Interviewer: The target is an actinomycete protein annotated as containing a mycothiol-dependent maleylpyruvate isomerase metal-binding domain. Its sequence is: MSKGAIEGLQAEVIRAKELFATLTPEEWAAPSGCTGWRVQDVAQHMAAVYQQIAAADTIEVDVSAAEGAEATAEVVVQARKEWTVDQVVAAYDEWSEKGVAALAALQEPPMADTVVPLGDLGSHPMHLLGDAIAFDHYCHLRHDIGAAVDRAARLPKDPTVLGPAVDWMLAGLPQMCADALASAPQQPINLVFDGPAAHSFCLTPGDPAAGPQWIIANGADDDAPVIRTTAHDFISWATKRADWRDTSTGDVSQPTVAAVLDVVNVI

The starting binder is a nanobody, numbered sequentially rather than by an antibody scheme: QVQLVESGGGLVQVGGSLRLSCVVSGSVPSIFLMGWYRQAPGKRREMVADIFVFNSTNYAGSVKGRFTISRDNAKKTSYLQMNNVKPEDTGVYYCRLFSDGEYWGQGTQVTVSS

This is the structural model for those sequences.
Amino acid sequence: MSKGAIEGLQAEVIRAKELFATLTPEEWAAPSGCTGWRVQDVAQHMAAVYQQIAAADTIEVDVSAAEGAEATAEVVVQARKEWTVDQVVAAYDEWSEKGVAALAALQEPPMADTVVPLGDLGSHPMHLLGDAIAFDHYCHLRHDIGAAVDRAARLPKDPTVLGPAVDWMLAGLPQMCADALASAPQQPINLVFDGPAAHSFCLTPGDPAAGPQWIIANGADDDAPVIRTTAHDFISWATKRADWRDTSTGDVSQPTVAAVLDVVNVI
Amino acid sequence: QVQLVESGGGLVQVGGSLRLSCVVSGSVPSIFLMGWYRQAPGKRREMVADIFVFNSTNYAGSVKGRFTISRDNAKKTSYLQMNNVKPEDTGVYYCRLFSDGEYWGQGTQVTVSS
């Protein structure tokens, strides 16, 4: 399952390189879907993530005081704010290759099954880092750069990257959303993803004896409402880049469905 | 050849502070996780703190709020700041890392005295 994430990432790297080769100065400078970041800053961040995976000791700025992945990303983006587009593209070319190779190595025992803390993202087997980066890459290209550059928004909804991205989001959702869901109505919801990377599951309260954490169940709950969307759109609305209502059908008018889905926020 | 060298262990009074360091020598491609484990006499080795490459951390419940793990990627070093130490903190502290494999240091003794 996570070895498929590496294949998907390899395809995404090719797409990113081809896209970046076509961006105009105006497109590079445009605000992205990431508040406060230009398209150039998103691309630089994508390169820096691979650099941190492959060779964190080569990052020139001290990030030791940053609390978590988002704060670390901001520190690096700001330190590199004056980089030229050519420097950003060169960094992406170098570090995407080395970063994907490093992520591929994490698919092998004993590293693959070693559980690591990822802060607000929860604790996960290390092989899921590949799926997490597939999610990150898919989202940044199509939803963040795509907010400014239409041809990025229309990149293929390739199931080889989209599937692993969804696998990461579903692995992380119970841990990331635990507190918010504990306070929501305890209403199970069947979710059906149509289109590429088709998938269905039930987002449901867990056994109260095991704790307050909700779970992702493989089977439908016949008594629960059904919401239809796509994997592509789920990445957007479950990360709060969009409203789930805009791209969902089915039992969308029920107040308890809204009370649950409105608190889903996967980072 | 990769080696993990712990330092900073020793004798410390109850309520005192101690800082452990772990320096990675040799060529490693990437350091995803650095951590500290400890083993008290007659007990199993237990996790104390871990820090991931993106600075997220995890702590054993018994040390949360008292110990702080950090890392310096440029120096390939992790630190464990031990504050308000208790007798229960006595043991051998081992540095652990994951890179292209799992590596352990030789350990450094911490002894908390009354």
């Amino acid at each position: 399952m996570s070895k498929g994430a590496i294949e998907g990432l390899q395809a995404e790297v090719i797409r990113a390189k081809e896209l970046f080769a076509t961006l105009t100065p105006e497109e590079w400078a445009a605000p992205s879907g990431c508040t406060g970041w230009r398209v150039q800053d998103v691309a630089q961040h994508m390169a820096a993530v691979y650099q941190q995976i492959a060779a964190a000791d080569t990052i020139e700025v001290d990030v030791s005081a940053a609390e978590g992945a988002e704060a670390t990303a901001e520190v690096v983006v700001q330190a590199r704010k004056e980089w030229t587009v050519d420097q950003v593209v060169a960094a992406y070319d170098e570090w995407s290759e080395k970063g994907v190779a490093a992520l591929a190595a994490l698919q092998e025992p004993p590293m693959a099954d070693t559980v690591v803390p990822l802060g607000d993202l929860g604790s996960h087997p290390m092989h899921l880092l590949g799926d997490a980066i597939a999610f990150d890459h898919y989202c940044h290209l199509r939803h963040d750069i795509g907010a400014a550059v239409d041809r990025a928004a229309r990149l293929p909804k390739d199931p080889t990257v989209l599937g692993p991205a969804v696998d990461w989001m579903l692995a992380g959702l119970p841990q990331m959303c635990a507190d918010a869901l504990a306070s929501a109505p305890q209403q199970p919801i069947n979710l059906v993803f149509d289109g590429p990377a088709a998938h269905s599951f039930c987002l449901t309260p867990g056994d109260p004896a095991a704790g307050p954490q909700w779970i992702i169940a493989n089977g439908a709950d016949d008594d629960a409402p059904v919401i239809r969307t796509t994997a592509h759109d789920f990445i957007s609305w479950a990360t709060k880049r969009a409203d789930w209502r805009d791209t969902s059908t089915g039992d969308v008018s029920q107040p308890t469905v809204a009370a649950v889905l409105d608190v889903v926020n996967v980072i | 050849q990769v080696q993990l060298v712990e330092s900073g262990g020793g004798l410390v009074q109850v309520g005192g502070s101690l800082r452990l360091s772990c320096v990675v020598s040799g060529s490693v491609p990437s350091i995803f996780l650095m951590g500290w484990y400890r083993q008290a006499p007659g007990k199993r080795r237990e996790m104390v703190a871990d820090i991931f490459v993106f600075n997220s951390t995890n702590y054993a419940g018994s040390v949360k709020g008292r110990f702080t793990i950090s890392r310096d990627n440029a120096k390939k070093t992790s630190y464990l700041q031990m504050n308000n130490v208790k007798p229960e903190d006595t043991g051998v502290y081992y540095c652990r890392l994951f890179s292209d494999g799992e590596y352990w240091g030789q350990g450094t003794q911490v002894t908390v005295s009354s």

Where do they meet?

Designer: Every structure and binding outcome here is computed, not measured. The binder's Phe32 in CDR1 lies against the target's helical residues Ile53, Ala102, Leu106 and Met126. In CDR2, Phe54 meets target Gln52 and Ile53, while Phe52 rests on target strand residues Val116 and Leu118. Phe98 in CDR3 reaches target Met111, Thr114 and Met126.

Interviewer: Binder Ser30, in CDR1, hydrogen-bonds to the backbone of target Ile53 and touches Ala54. Would the S30K variant be preferred over the starting design?

Designer: No, the starting design is predicted to bind better, and it stays. The variant has no reliable placement on the target. A long, charged lysine probably fits poorly where a small hydroxyl meets the helix backbone.

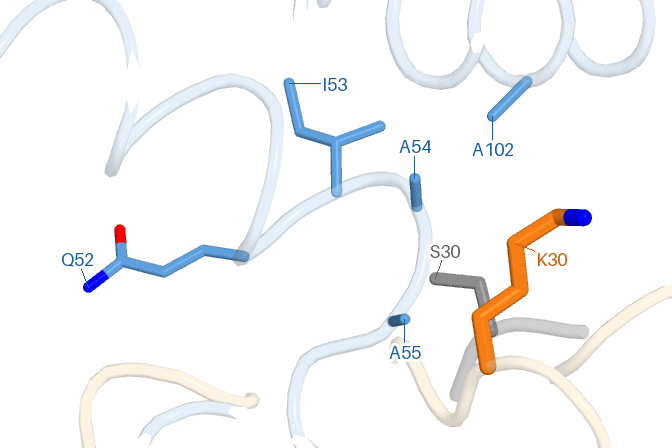
S30K beside target Ile53 and Ala54, with the old side chain gray, the new one orange and target residues blue. Here and below, any dashes link polar atoms that lie close in one sampled model; the text counts only contacts that most of the models share.

Interviewer: Asp100 in CDR3 has no steady target contact. Should I expect D100S to leave binding intact, or change it?

Designer: Leave it intact, by prediction, so it is not kept. The serine only grazes target Met111, and binder Leu33 loses contact with target Val116. The charge here seems to matter little.

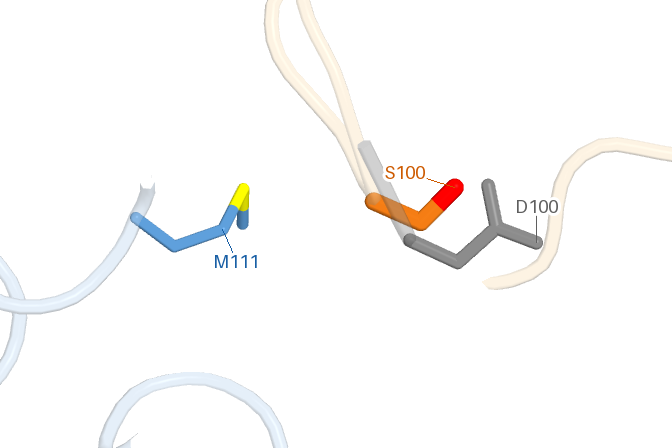
D100S with target Met111.

Interviewer: Leu33 in CDR1 rests on target Val116. If I introduce L33I, what happens?

Designer: Predicted binding stays put, and leucine remains. The pose shifts, with the isoleucine meeting target Met111. Binder Ile31 gains target Leu106 and Phe98 gains Pro110, but Ser30 loses its hydrogen bond and Phe32 leaves target Ile53 and Leu106. The gains and losses may cancel.

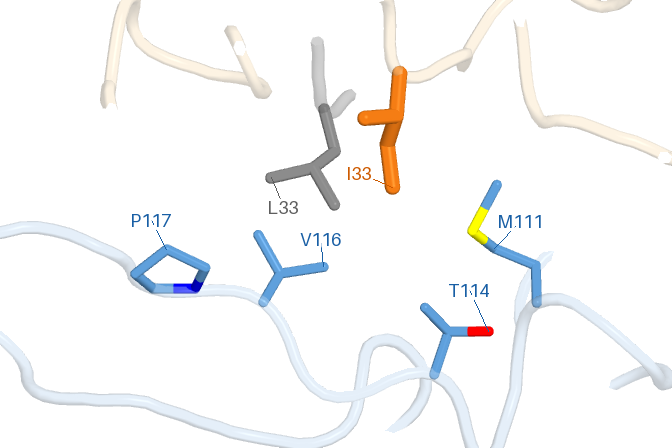
L33I with target Met111, Thr114, Val116 and Pro117.

Interviewer: Asp50 in CDR2 makes no consistent target contact. Is D50N a gain, a loss or neutral?

Designer: A predicted gain, making it the running best. The asparagine just brushes target Pro117. Elsewhere, binder Phe32 gains target Leu129, Asn55 packs against Val63, and the Phe54 backbone hydrogen-bonds to Thr72, though Phe52 leaves Val116. Removing a charge near a nonpolar strand while keeping the side chain's shape may help the loop settle.

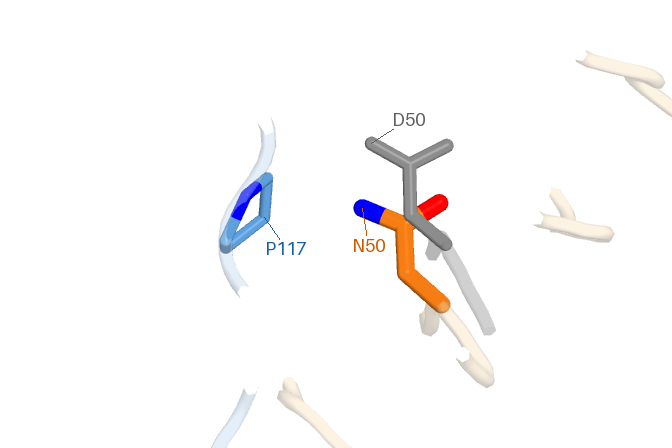
D50N with target Pro117.

Interviewer: Binder Phe98 now covers target Met111, Thr114, Val116 and Met126. Would F98P be preferred over the running best?

Designer: No, the running best is predicted to bind far better. Proline retains only a glancing contact with Met111. It probably cannot replace the aromatic ring on this largely nonpolar patch, and it may also distort CDR3.

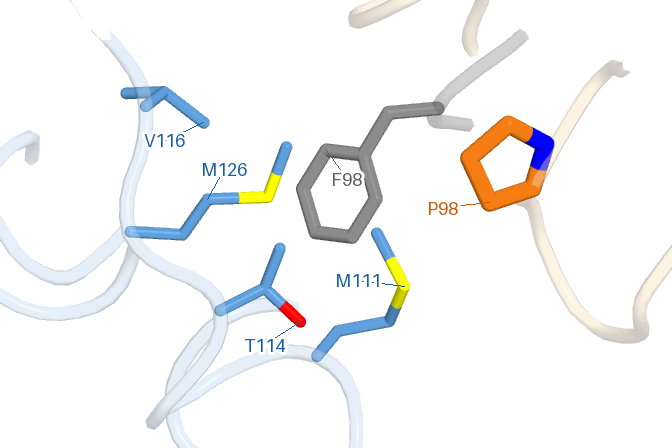
F98P with target Met111, Thr114, Val116 and Met126.

Interviewer: Ser56 in CDR2 hydrogen-bonds to target Asp120. Should I expect S56V to change binding?

Designer: It is expected to leave binding about the same, so serine stays. Valine cannot make that bond, but it nestles against target Gly68, Ala69 and Leu118. The packing plausibly compensates.

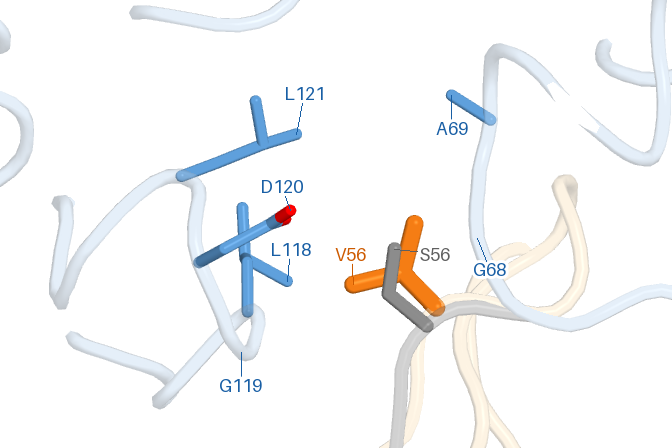
S56V with target Gly68, Ala69, Leu118 and Asp120.

Interviewer: In the running best, binder Asp100 skims target Met111. What happens with D100F?

Designer: Predicted binding decreases, and the replacement is dropped. The ring reaches target Ala102 and Ala105, while binder Asn55 loses its packing on target Val63. Since serine is tolerated here, bulk is a likelier cause than lost charge: accommodating the ring may disturb contacts elsewhere.

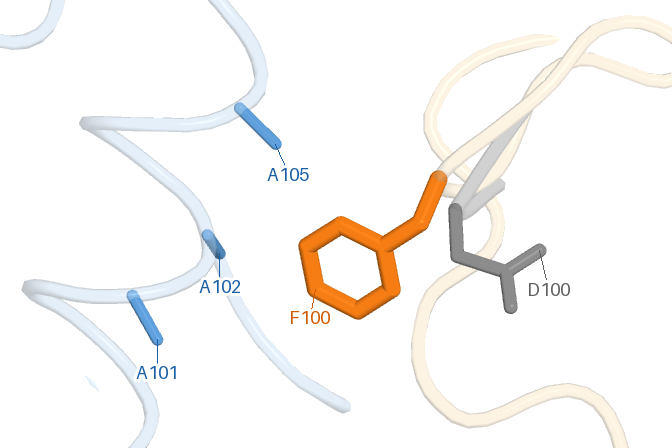
D100F with target Ala101, Ala102 and Ala105, the old binder laid onto the new pose.

Interviewer: Asn58 in CDR2 lies against target Pro117 and hydrogen-bonds to the Gly119 backbone. Is N58S a gain, a loss or neutral?

Designer: A computed gain, and it joins D50N in the running best. Yet serine touches both residues only lightly, and binder Asn55 loses its packing on target Val63. The contacts do not explain the improvement.

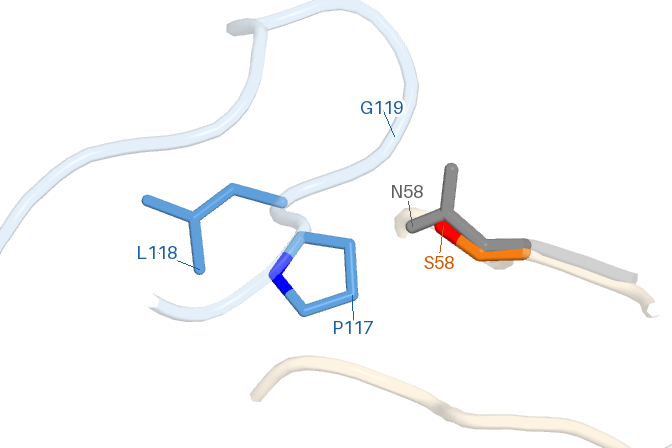
N58S with target Pro117, Leu118 and Gly119.

Interviewer: Binder Asn50 only grazes target Pro117. Would N50G be preferred over the running best?

Designer: No, it is predicted to bind far worse, so asparagine stays. No dependable binding arrangement emerges. Glycine removes the side chain and frees the backbone, so perhaps asparagine supports the shape of CDR2 despite its slight target contact.

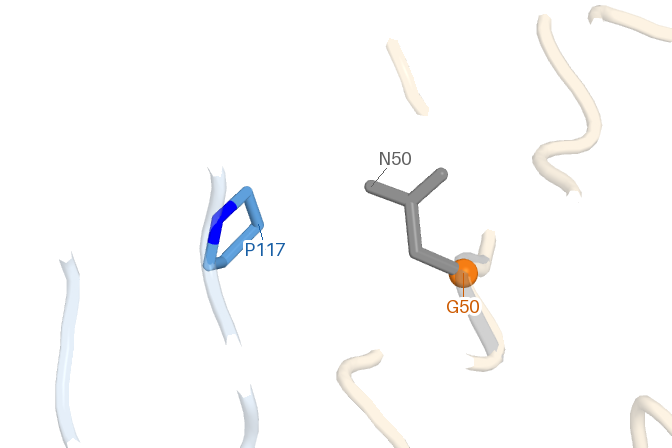
N50G with target Pro117, the variant laid onto the earlier design's pose.

Interviewer: Ser99 in CDR3 brushes target Leu106 and Met111. Should I expect S99A to leave binding intact?

Designer: Yes, the prediction is essentially unchanged, and serine is retained. Alanine makes the same faint contacts, suggesting the hydroxyl contributes little.

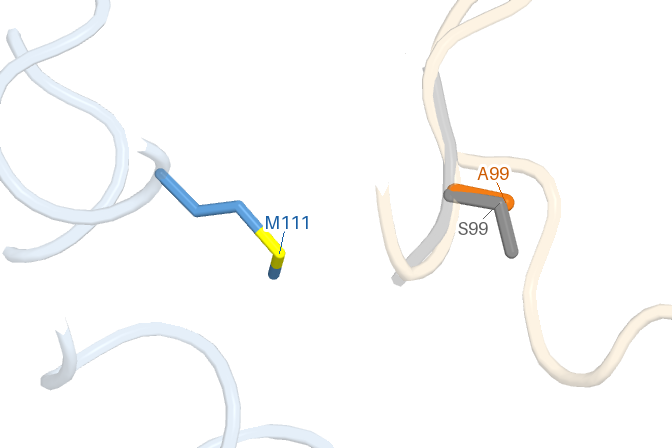
S99A with target Met111.

Interviewer: Binder Ser58 sits lightly against target Pro117 and Gly119. Suppose I introduce S58D?

Designer: Predicted binding decreases sharply, so it is rejected. Aspartate packs against Pro117, but the Gly119 contact is gone. Asparagine, of similar size, does not carry such a penalty, which points to charge. A carboxylate may be costly to bury here, and it cannot donate a hydrogen bond to a backbone carbonyl.

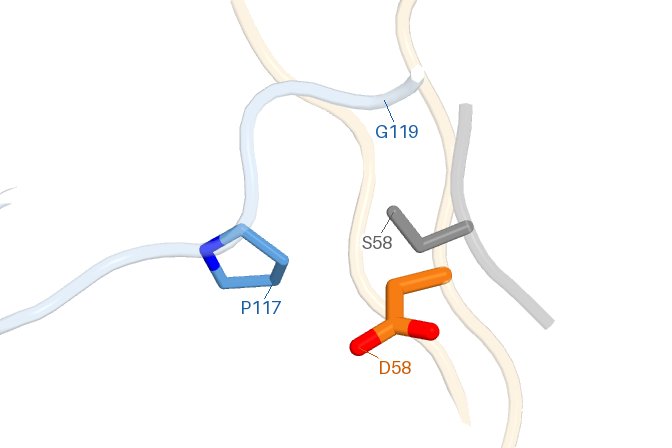
S58D with target Pro117 and Gly119.

Interviewer: Binder Phe54 contacts target Val49, Gln52, Ile53 and Ala69, and its backbone hydrogen-bonds to Thr72. Binder Ser56 bonds to target Asp120. How would you label F54Q together with S56F?

Designer: A large predicted loss, and neither is kept. The pose moves: the glutamine meets target Ala56 and Val63, and the new phenylalanine covers Pro117, Leu118 and Gly119. Binder Phe52 gains target Val116 and Asn55 gains Ser64, but Ser30 loses its bond to Ile53, and Phe32 leaves Met126 and Leu129. Losing the ring at 54 could unseat the binder, though so could added bulk at 56.

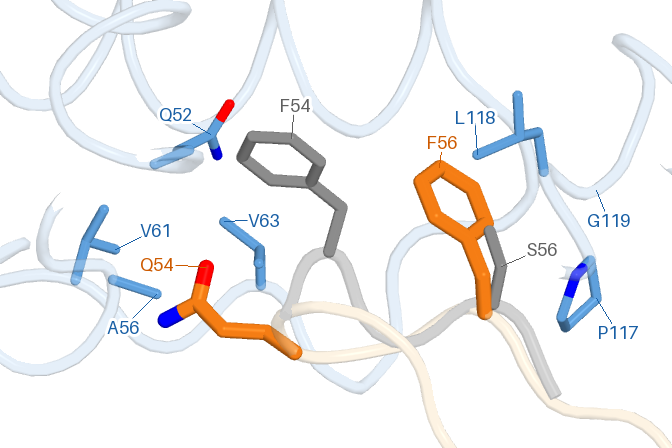
F54Q and S56F with target Gln52, Ala56, Val63 and Pro117 to Gly119, the old binder laid onto the new pose.

Interviewer: In CDR3, Phe98 currently rests on target Met111 and Thr114, and Gly101 grazes Met111. Would the F98Y and G101R variant be preferred over the running best?

Designer: Yes, it is predicted to bind better, and both carry forward. Tyrosine keeps the Met111 contact, arginine has no steady target partner, and binder Ser58 gains a hydrogen bond to the target's Gly119 backbone. Keeping an aromatic ring probably preserves useful packing, but the benefit may be indirect, and neither replacement can be credited alone.

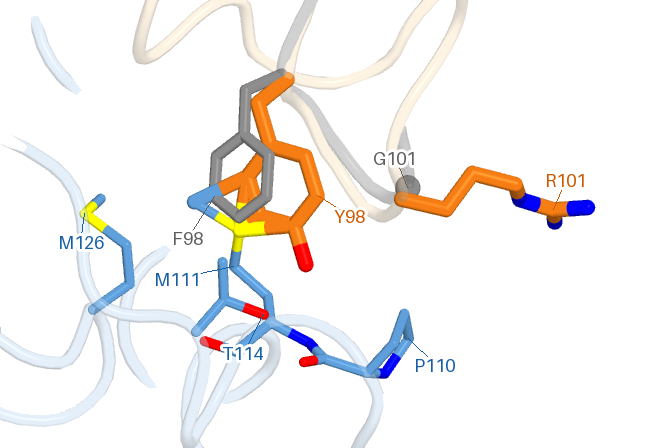
F98Y and G101R with target Pro110, Met111, Thr114 and Met126.

Interviewer: Binder Phe54 keeps its earlier contacts and now also has a backbone-to-backbone hydrogen bond with target Ala69. Thr57 in CDR2 skims target Gly119. Should I expect F54Q with T57S to change binding?

Designer: Yes, it is predicted to be much worse, so the running best stands. The variant finds no trustworthy position on the target. Both variants containing F54Q fare badly, suggesting that the ring anchors CDR2, although that replacement never appears alone.

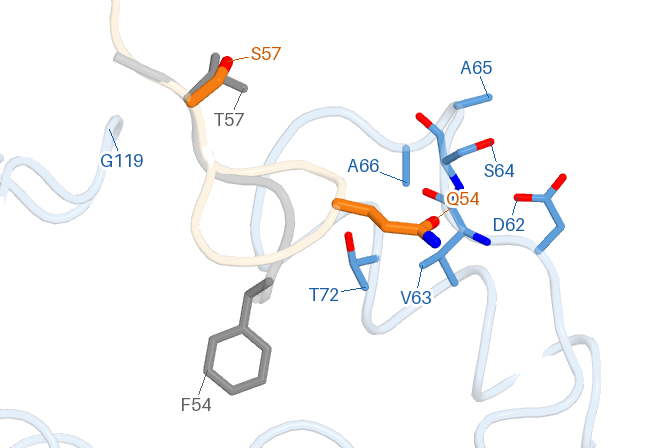
F54Q and T57S with target Asp62 to Ala66, Thr72 and Gly119, the variant laid onto the earlier design's pose.

Interviewer: Which design is best overall?

Designer: The one carrying D50N, N58S, F98Y and G101R. It is predicted to bind far better than the start, with a confidently modelled interface. Its sequence is: QVQLVESGGGLVQVGGSLRLSCVVSGSVPSIFLMGWYRQAPGKRREMVANIFVFNSTSYAGSVKGRFTISRDNAKKTSYLQMNNVKPEDTGVYYCRLYSDREYWGQGTQVTVSS

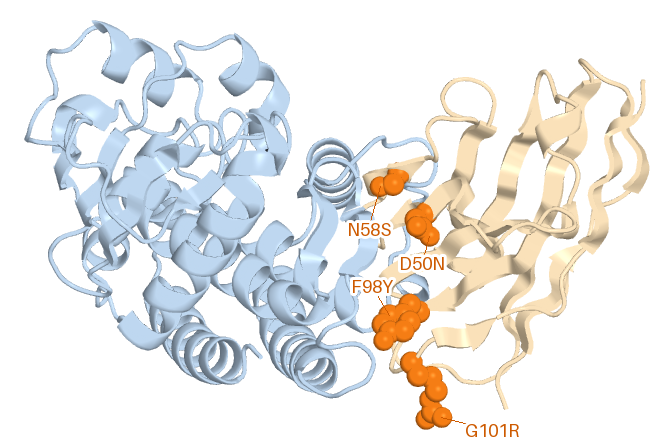
The final complex, with the target pale blue, the binder pale orange and side chains that differ from the start as orange spheres.

Interviewer: What does this target want from a binder?

Designer: The predictions favor aromatic side chains on its largely nonpolar surface. Binder Phe32 covers target Ile53, Leu106, Met126 and Leu129, and Phe52 meets Leu118, Leu121 and Leu129. Phe54 sits among target Val49, Gln52, Ile53 and Ala69, while an aromatic at 98 rests on Met111.

Around that core, they favor compact, neutral polar residues. Binder Ser30, Asn55 and Ser58 hydrogen-bond to the target backbone, Ser56 bonds to target Asp120, and asparagine suits position 50. The binder tolerates isoleucine at 33, valine at 56, alanine at 99 and serine at 100 without predicted benefit.

They disfavor lysine at 30, aspartate at 50 or 58, glycine at 50, proline at 98, phenylalanine at 100 and, probably, giving up the ring at 54.